# Recognizing a helical patch on a Lactobacillaceae acyltransferase

A patch of leucine and isoleucine side chains, bordered by polar and charged groups, poses a familiar chemical problem: a partner must cover the hydrocarbon while compensating any polar group it strips of water. Here the patch belongs to an acyltransferase from Lactobacillaceae, and the partner is a 78-residue minibinder.

Target sequence: MNKTYKILVNTLAPSILANGGLRKKILKLSGFKIGSGLRINSGFHFDSNNVQIGNNVVINHFFNFFDAGKNAKLIIEDNVFIGPNCHIVAMSHEIGTSMQRADKTYAKDITIGRGSWIGADVKILPGVTVAEGCVIGASATVTKSTEPNGLYVGIPAKRIRDLVVNN

Starting binder: SKEEEAFRTFKRRLLEVIEESKAEGEEDWIPMILIIIYLFIKGIVPEEKREKELKRYKELVSSGNPTFDDLLDFVRSV

This is the structural model for those sequences.
């Protein structure tokens, strides 16, 4: 993401001086693909603009998308609600030798499936798909893709309950 | 070129933002949109034209209370 887009996305749009309507316009101007009805609160940061957001998504304060400029894809599907202080981590390192543990970098896309509710302070790791209809408990770390319609909690996140499927 | 395509794409999107904001009656956004126009000139407009467009930009801002139509006219002529 070039310097102009970084300023637009990470300085102007997340400012409390920009309201939600202007934020959405600035993000679209910066190359985000955004459906209708997005509500996104202040304090967010996006390392890249390879981002697709569906309809009626809510993203609360201090959302962070980290990919270290690797242009990983982030997909947030329709009707997703994301609590405050969530971190979407799309980049990591292979584990190297004891001389340097942070070895070769890699980036993998992340998807948050339709209707899912992501609790406050959740971390989602590279390559994870959170399946549709999931609830991710506050402070969980999602290290592996989930199966649909489950409640996942803890570090690492584990499925503790099936949720009722509604048509 | 990639630079020329990036310029045309940003300009088109910027005009859409200004037109939509005008249609929605969002005059309170004009100061922030002026900052966006400044960033457009500094980072997207071809380097050889930046000094000229910055001079025009200073005239736009110093006129007092630019309207959405003033912003549209400015960006269209870049």
């Amino acid at each position: 993401m070039n310097k102009t887009y970084k300023i637009l996305v990470n300085t102007l749009a997340p400012s409390i001086l920009a309201n939600g309507g202007l934020r959405k316009k600035i993000l679209k101007l910066s190359g985000f693909k955004i459906g209708s009805g997005l509500r996104i609160n202040s304090g967010f940061h996006f390392d890249s603009n390879n981002v697709q957001i569906g309809n009626n998504v809510v993203i609360n304060h201090f959302f962070n998308f980290f990919d270290a400029g690797k242009n990983a894809k982030l997909i947030i599907e329709d009707n997703v609600f994301i609590g405050p202080n969530c971190h979407i981590v799309a980049m990591s390192h292979e584990i190297g030798t004891s001389m340097q543990r942070a070895d070769k970098t890699y980036a993998k896309d992340i998807t948050i499936g339709r209707g899912s509710w992501i609790g406050a302070d959740v971390k989602i790791l590279p390559g994870v798909t959170v399946a549709e209809g999931c609830v991710i408990g506050a402070s969980a770390t999602v290290t592996k893709s989930t199966e649909p319609n489950g409640l996942y909690v803890g570090i690492p996140a584990k499925r503790i309950r099936d949720l009722v499927v509604n048509n | 070129s990639k630079e020329e395509e990036a310029f045309r794409t940003f300009k088109r999107r910027l005009l859409e933002v200004i037109e939509e904001s005008k249609a929605e009656g969002e005059e309170d956004w004009i100061p922030m949109i002026l900052i966006i126009i400044y960033l457009f000139i500094k980072g997207i407009v071809p380097e050889e034209k930046r000094e000229k467009e910055l001079k025009r930009y200073k005239e736009l801002v110093s006129s007092g209370n630019p309207t959405f139509d003033d912003l549209l006219d400015f960006v269209r002529s870049v």

All structures and outcomes here are computed, and none is measured at the bench. At the start, the binder's first helix lies against target Tyr5, Leu8, Lys25 and Leu29, while its second covers a surface running from target Thr4 to Ile26. Each round tests one change against the baseline, the best design so far, and only an improvement is carried forward.

## 1. Trp29 to Glu

Trp29, on the binder's second helix, spreads its ring over target Asn19, Gly21, Leu22 and Lys25. The Glu mutant is predicted to bind more avidly than the baseline, and replaces it. Glu29 still touches target Leu22 and forms a salt bridge with Lys25. That lysine gains a hydrogen bond from binder Ser21 but loses its bridge to binder Glu20. This position probably suits a polar partner better than a bulky ring.

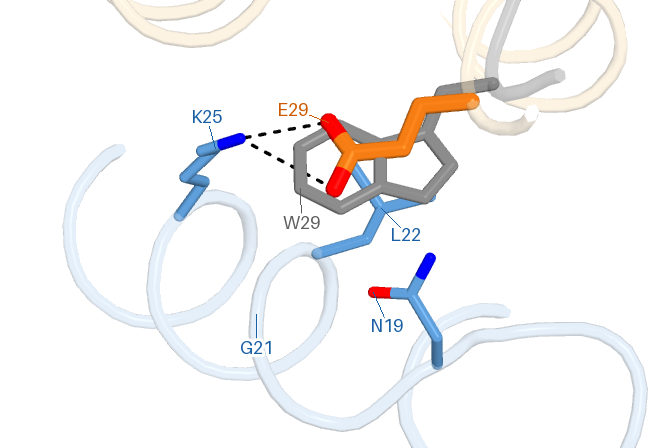
Trp29 (gray) to Glu (orange), with target Asn19, Gly21, Leu22 and Lys25 in blue. Only one of the repeated predictions is pictured each time, with dashes for its possible hydrogen bonds; the text follows the consensus of the predictions, so the two can differ.

## 2. Ile41 to Val

Binder Ile41, on the second helix, makes no lasting contact with the target. Next to the baseline, the Val variant is expected to bind about equally well, so Ile stays. Valine also lies clear of the target, which may be why losing a carbon matters little.

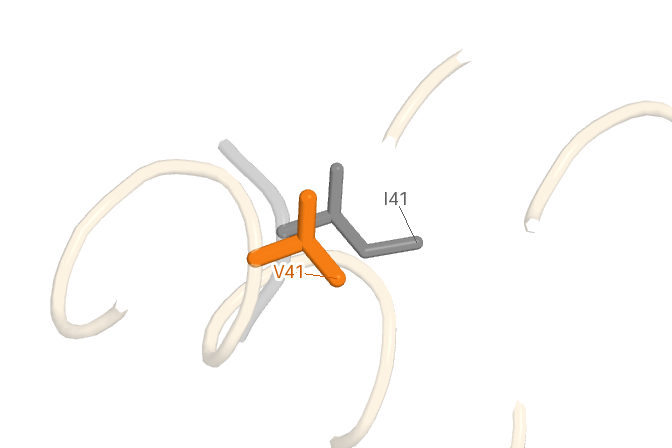
Ile41 to Val, with no target residue near enough to draw.

## 3. Ile44 to Asn

Farther along that helix, Ile44 rests against target Thr4. Of the baseline and the Asn variant, neither is the better predicted binder. Asn only grazes Thr4, while binder Leu14 and Val17 gain contact with target Leu29. Either the Thr4 contact is worth little or these gains offset it.

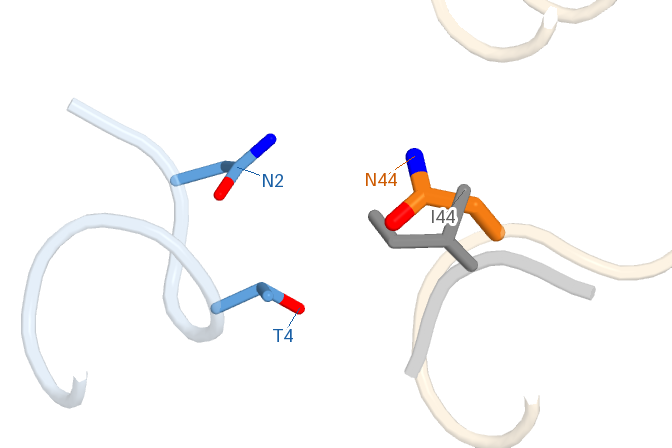
Ile44 to Asn, beside target Asn2 and Thr4.

## 4. Ser21 to Glu

Ser21, on the binder's first helix, hydrogen-bonds to target Lys25. Compared with the baseline, the Glu variant's modelled binding is judged worse. Glu21 bridges to the lysine and reaches target Leu22, and other contacts appear, but binder Phe10 leaves target Thr4 and binder Arg13 releases target Leu29. Those losses, or crowding among neighboring carboxylates, may outweigh the gains.

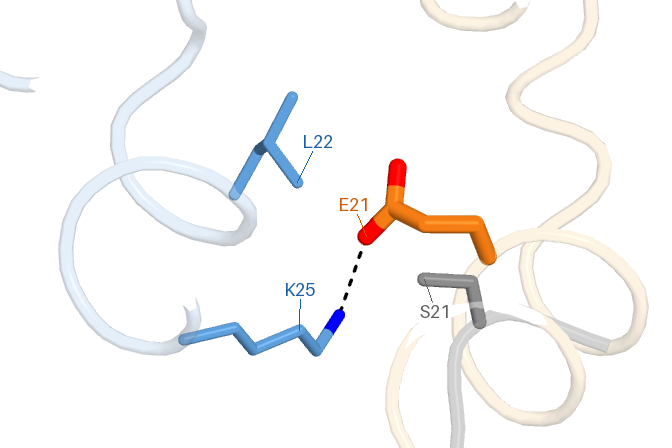
Ser21 to Glu, with target Leu22 and Lys25.

## 5. Val78 to Leu

Val78 ends the binder chain and has no steady target contact. The Leu mutant looks like a step backward in predicted binding. Leucine makes no steady contact either. Binder Phe10 loses target Thr4, and binder Arg13 its hydrogen bond to the target backbone, but nothing at the changed position explains the result.

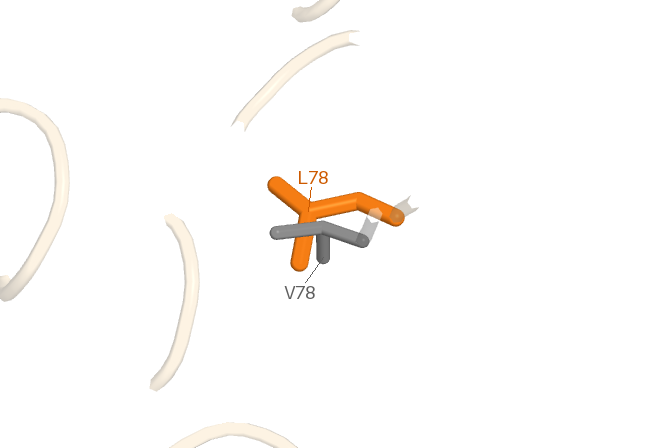
Val78 to Leu, with no target residue in drawing range.

## 6. Ala6 to Glu

Ala6, early in the binder's first helix, has no stable partner on the target. The Glu mutant is expected to bind more avidly than the baseline, and is kept. Glu6 hydrogen-bonds to target Asn2 and Tyr5. The longer side chain apparently spans a gap that a methyl group cannot. The Phe10 and Arg13 contacts lost in round 5 vanish here too, so their loss alone need not be costly.

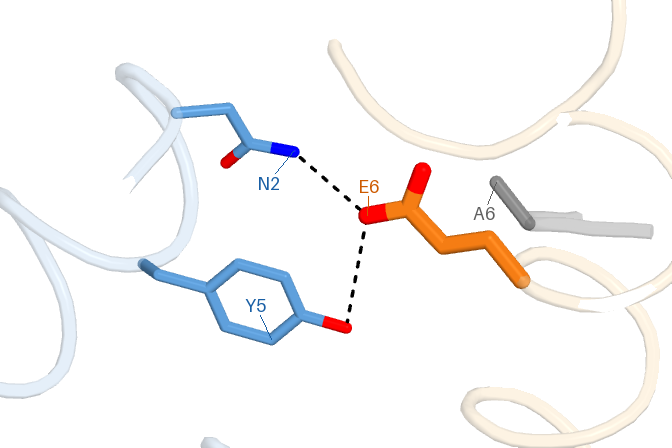
Ala6 to Glu, with target Asn2 and Tyr5.

## 7. Glu29 to Arg

Binder Glu29 touches target Leu22 and pairs with Lys25. Next to the baseline, the Arg variant is predicted to bind worse. Arginine keeps the leucine contact but brings positive charge close to the lysine, which loses its hydrogen bond to binder Ser21. Repulsion is the likely cost, despite a restored salt bridge from binder Glu20.

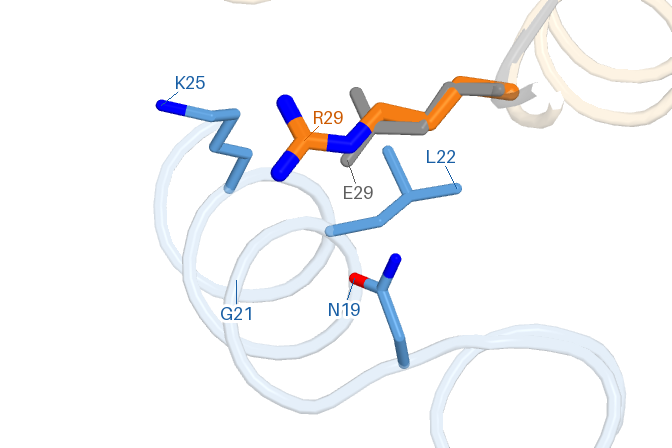
Glu29 to Arg, among target Asn19, Gly21, Leu22 and Lys25.

## 8. Glu6 to Leu

Binder Glu6 holds hydrogen bonds to target Asn2 and Tyr5. Between the baseline and the Leu variant, the prediction favors neither, and Glu remains. Leucine lies against Tyr5, and the contacts that binder Phe10 and Arg13 lost in round 6 return. Nonpolar contact seems able to stand in for hydrogen bonding here.

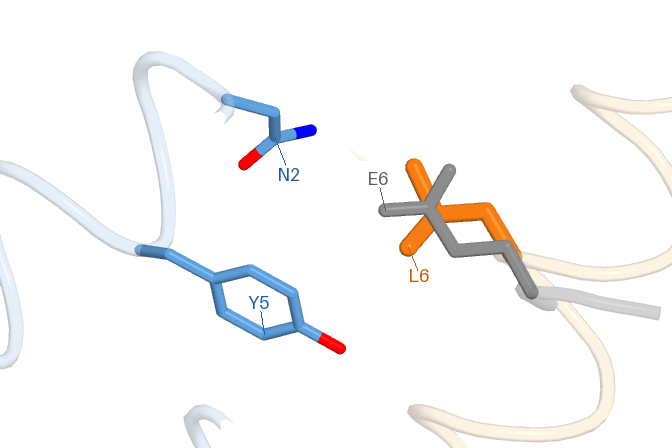
Glu6 to Leu, beside target Asn2 and Tyr5.

## 9. Phe10 to Tyr

Phe10, on the binder's first helix, nestles among target Tyr5, Leu8 and Leu29. Set against the baseline, the Tyr variant's computed binding is judged about equivalent, so Phe stays. Tyrosine keeps these neighbors and adds target Thr4. The shared aromatic ring probably does the work, with little owed to the hydroxyl.

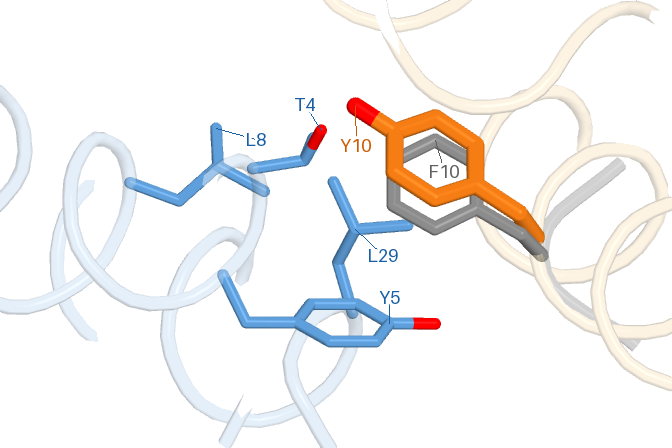
Phe10 to Tyr, with target Thr4, Tyr5, Leu8 and Leu29.

## 10. Glu29 to Asn

Binder Glu29, in contact with target Leu22 and bridged to Lys25, gives way to a shorter, neutral amide. The Asn mutant looks like an improvement in predicted binding and becomes the baseline. Asn29 retains Leu22 and trades the salt bridge for a hydrogen bond to target Asn19. An amide is cheaper to dehydrate than a carboxylate, and binder Glu24 already pairs with the lysine, which may make the trade worthwhile.

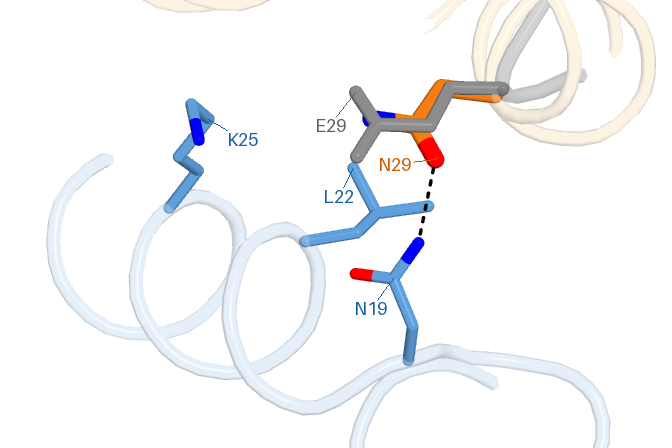
Glu29 to Asn, with target Asn19, Leu22 and Lys25.

## 11. Glu6 to Thr

In the current baseline, binder Glu6 hydrogen-bonds to target Asn2. The Thr mutant is predicted to bind less avidly. Threonine merely brushes target Asn2 and Tyr5. Reach seems to matter more than charge: Glu and Leu engage this edge, whereas the shorter Ala and Thr hardly do.

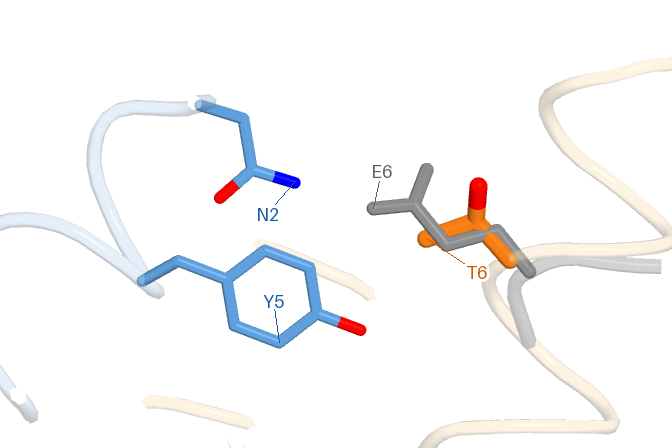
Glu6 to Thr, near target Asn2 and Tyr5.

## 12. Glu24 to Val

Glu24, late in the binder's first helix, forms a salt bridge with target Lys25. Next to the baseline, the Val variant is expected to bind far worse. Valine has no steady target contact, and no other contact arises to compensate. With Glu29 already gone, the change probably leaves the lysine without a close countercharge.

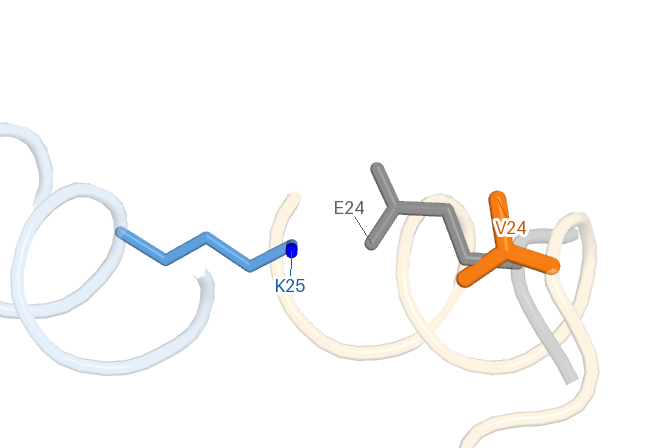
Glu24 to Val, with target Lys25.

## 13. Arg13 to Trp

Arg13, midway along the binder's first helix, leans on target Leu29. Of the baseline and the Trp variant, the better predicted binder is the baseline. Tryptophan touches target Lys25, Ile26 and Leu29 and hydrogen-bonds to the lysine's backbone. However, binder Glu24 cedes its salt bridge to Glu20, and binder Glu6 loses its bond to target Asn2. The large ring seems to gain contacts by disturbing more valuable ones.

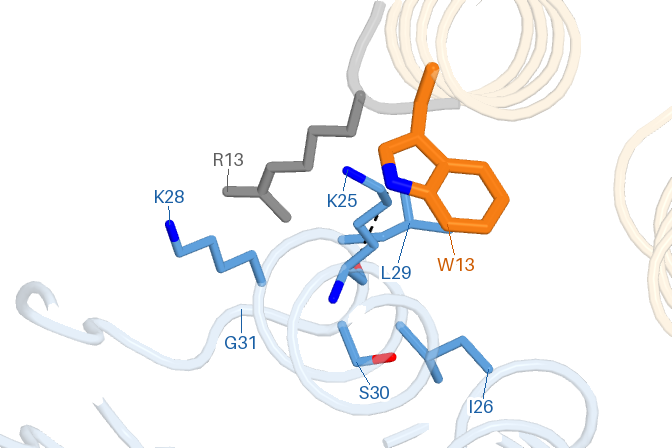
Arg13 to Trp, with target residues including Lys25, Ile26, Lys28 and Leu29.

## 14. Leu39 to Val

Leu39, on the binder's second helix, covers target Ile7 and Leu8. Weighed against the baseline, the Val variant's modelled binding is judged worse. Valine reaches only Leu8, and binder Glu6 loses its hydrogen bond to target Asn2. The shorter side chain likely leaves part of this hydrophobic surface uncovered.

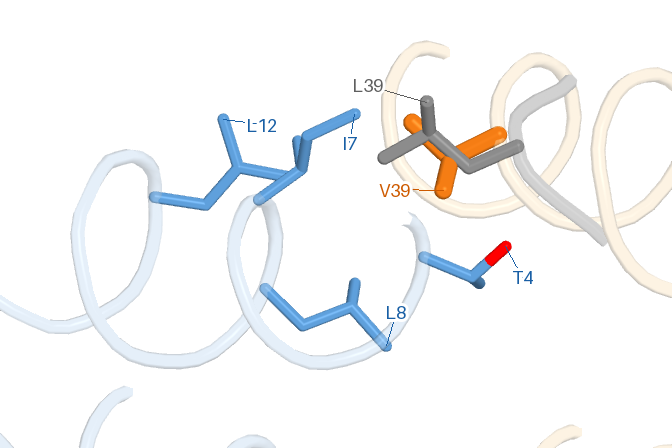
Leu39 to Val, with target Thr4, Ile7, Leu8 and Leu12.

## 15. Asn29 to Leu

Binder Asn29 hydrogen-bonds to target Asn19 and touches Leu22. The Leu mutant looks like a large step backward in predicted binding. Leucine keeps the nonpolar contact but cannot make the hydrogen bond, and binder Glu20 slips off target Lys25. Since Asn and Leu are similar in size, the missing amide is the likely cause.

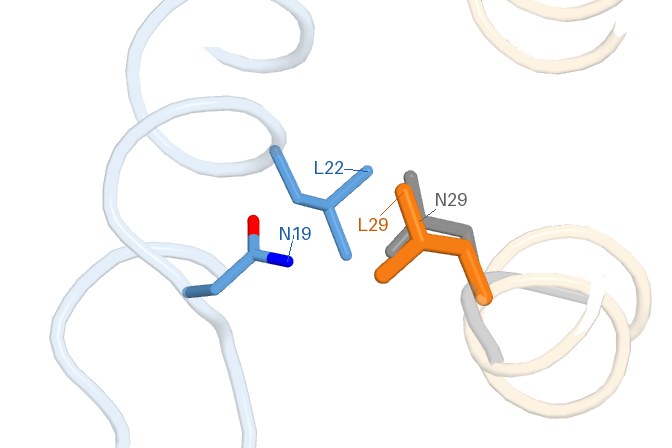
Asn29 to Leu, with target Asn19 and Leu22.

## 16. Glu26 to Arg

Glu26, in the loop between the binder's first two helices, only skims target Asn19. The Arg mutant is predicted to bind more avidly than the baseline, and is adopted. Arginine touches Asn19 just as lightly, and binder Glu20 loses contact with target Lys25, so the contacts do not explain the gain. Relief of repulsion within this acidic stretch of the binder is one possibility.

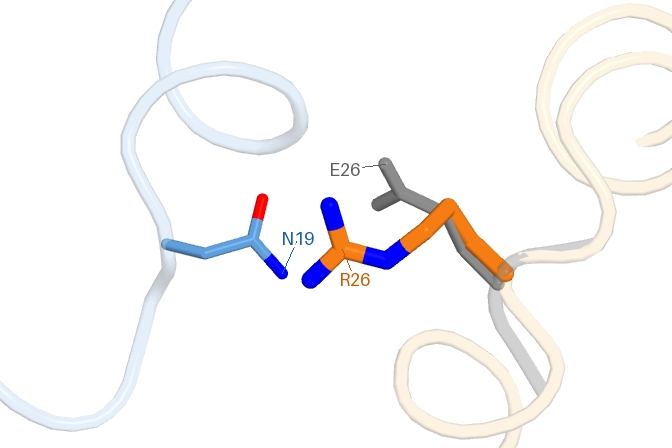
Glu26 to Arg, near target Asn19.

## 17. Asn29 to Leu, alongside Arg26

With Arg26 in the binder's loop, Asn29 still bonds to target Asn19 and rests on Leu22. Next to this baseline, the Leu variant is expected to bind far worse. Again the Leu22 contact survives and the hydrogen bond disappears. Added contact between binder Met32 and target Leu12 does not rescue the design, strengthening the inference that the amide matters.

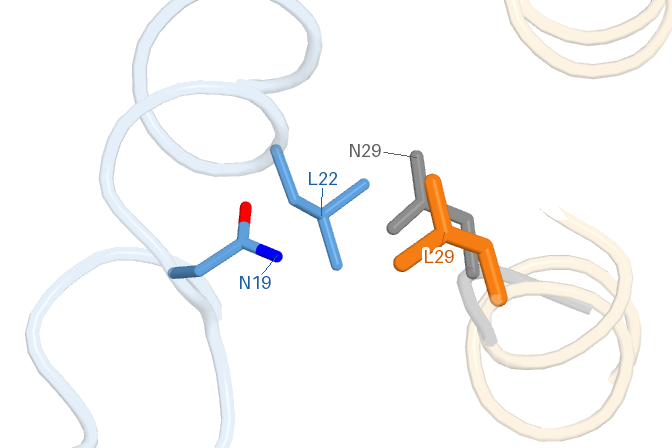
Asn29 to Leu in the Arg26 design, with target Asn19 and Leu22.

## The resulting design

The best design carries Ala6 to Glu, Glu26 to Arg, and Trp29 to Asn by way of Glu. Its predicted binding is far better than that of the start, and its interface is modelled with confidence.

Final binder: SKEEEEFRTFKRRLLEVIEESKAEGREDNIPMILIIIYLFIKGIVPEEKREKELKRYKELVSSGNPTFDDLLDFVRSV

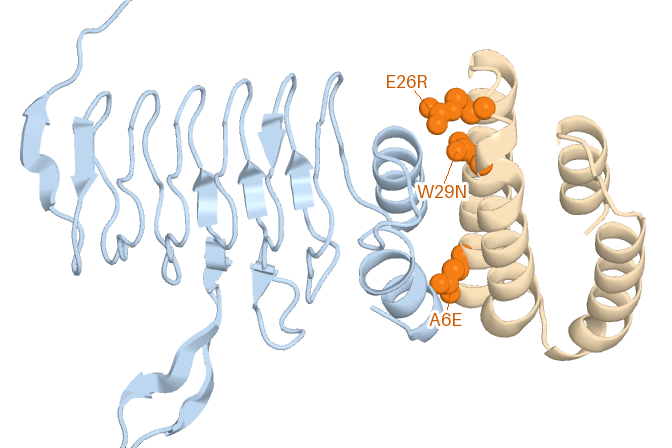
The final complex, with the target pale blue, the binder pale orange, and side chains that differ from the start as orange spheres.

## What this target wants

The predictions favor a hydrophobic center bordered by well-placed polar partners. The clearest preferences are for a carboxylate at binder position 24, paired with target Lys25, and a small amide at position 29, bonded to target Asn19. Binder position 6 does best with a side chain long enough to reach target Asn2 or Tyr5, such as Glu or Leu. Arg is favored over Glu at position 26, for uncertain reasons.

In the center, either Phe or Tyr serves at binder position 10, and Leu at 39 spans target Ile7 and Leu8. Binder Val17, Met32, Ile35 and Ile36 supply further nonpolar contact but are untested, while positions 41 and 44 tolerate the changes tried.

Above all, the predictions disfavor replacing binder Glu24 or Asn29 with an aliphatic side chain. They also discourage Trp or Arg at 29, a shorter side chain at 6 or 39 and, without clear explanation, Leu at 78. Finally, Trp at 13 and Glu at 21 warn against adding contacts at the expense of those already in place.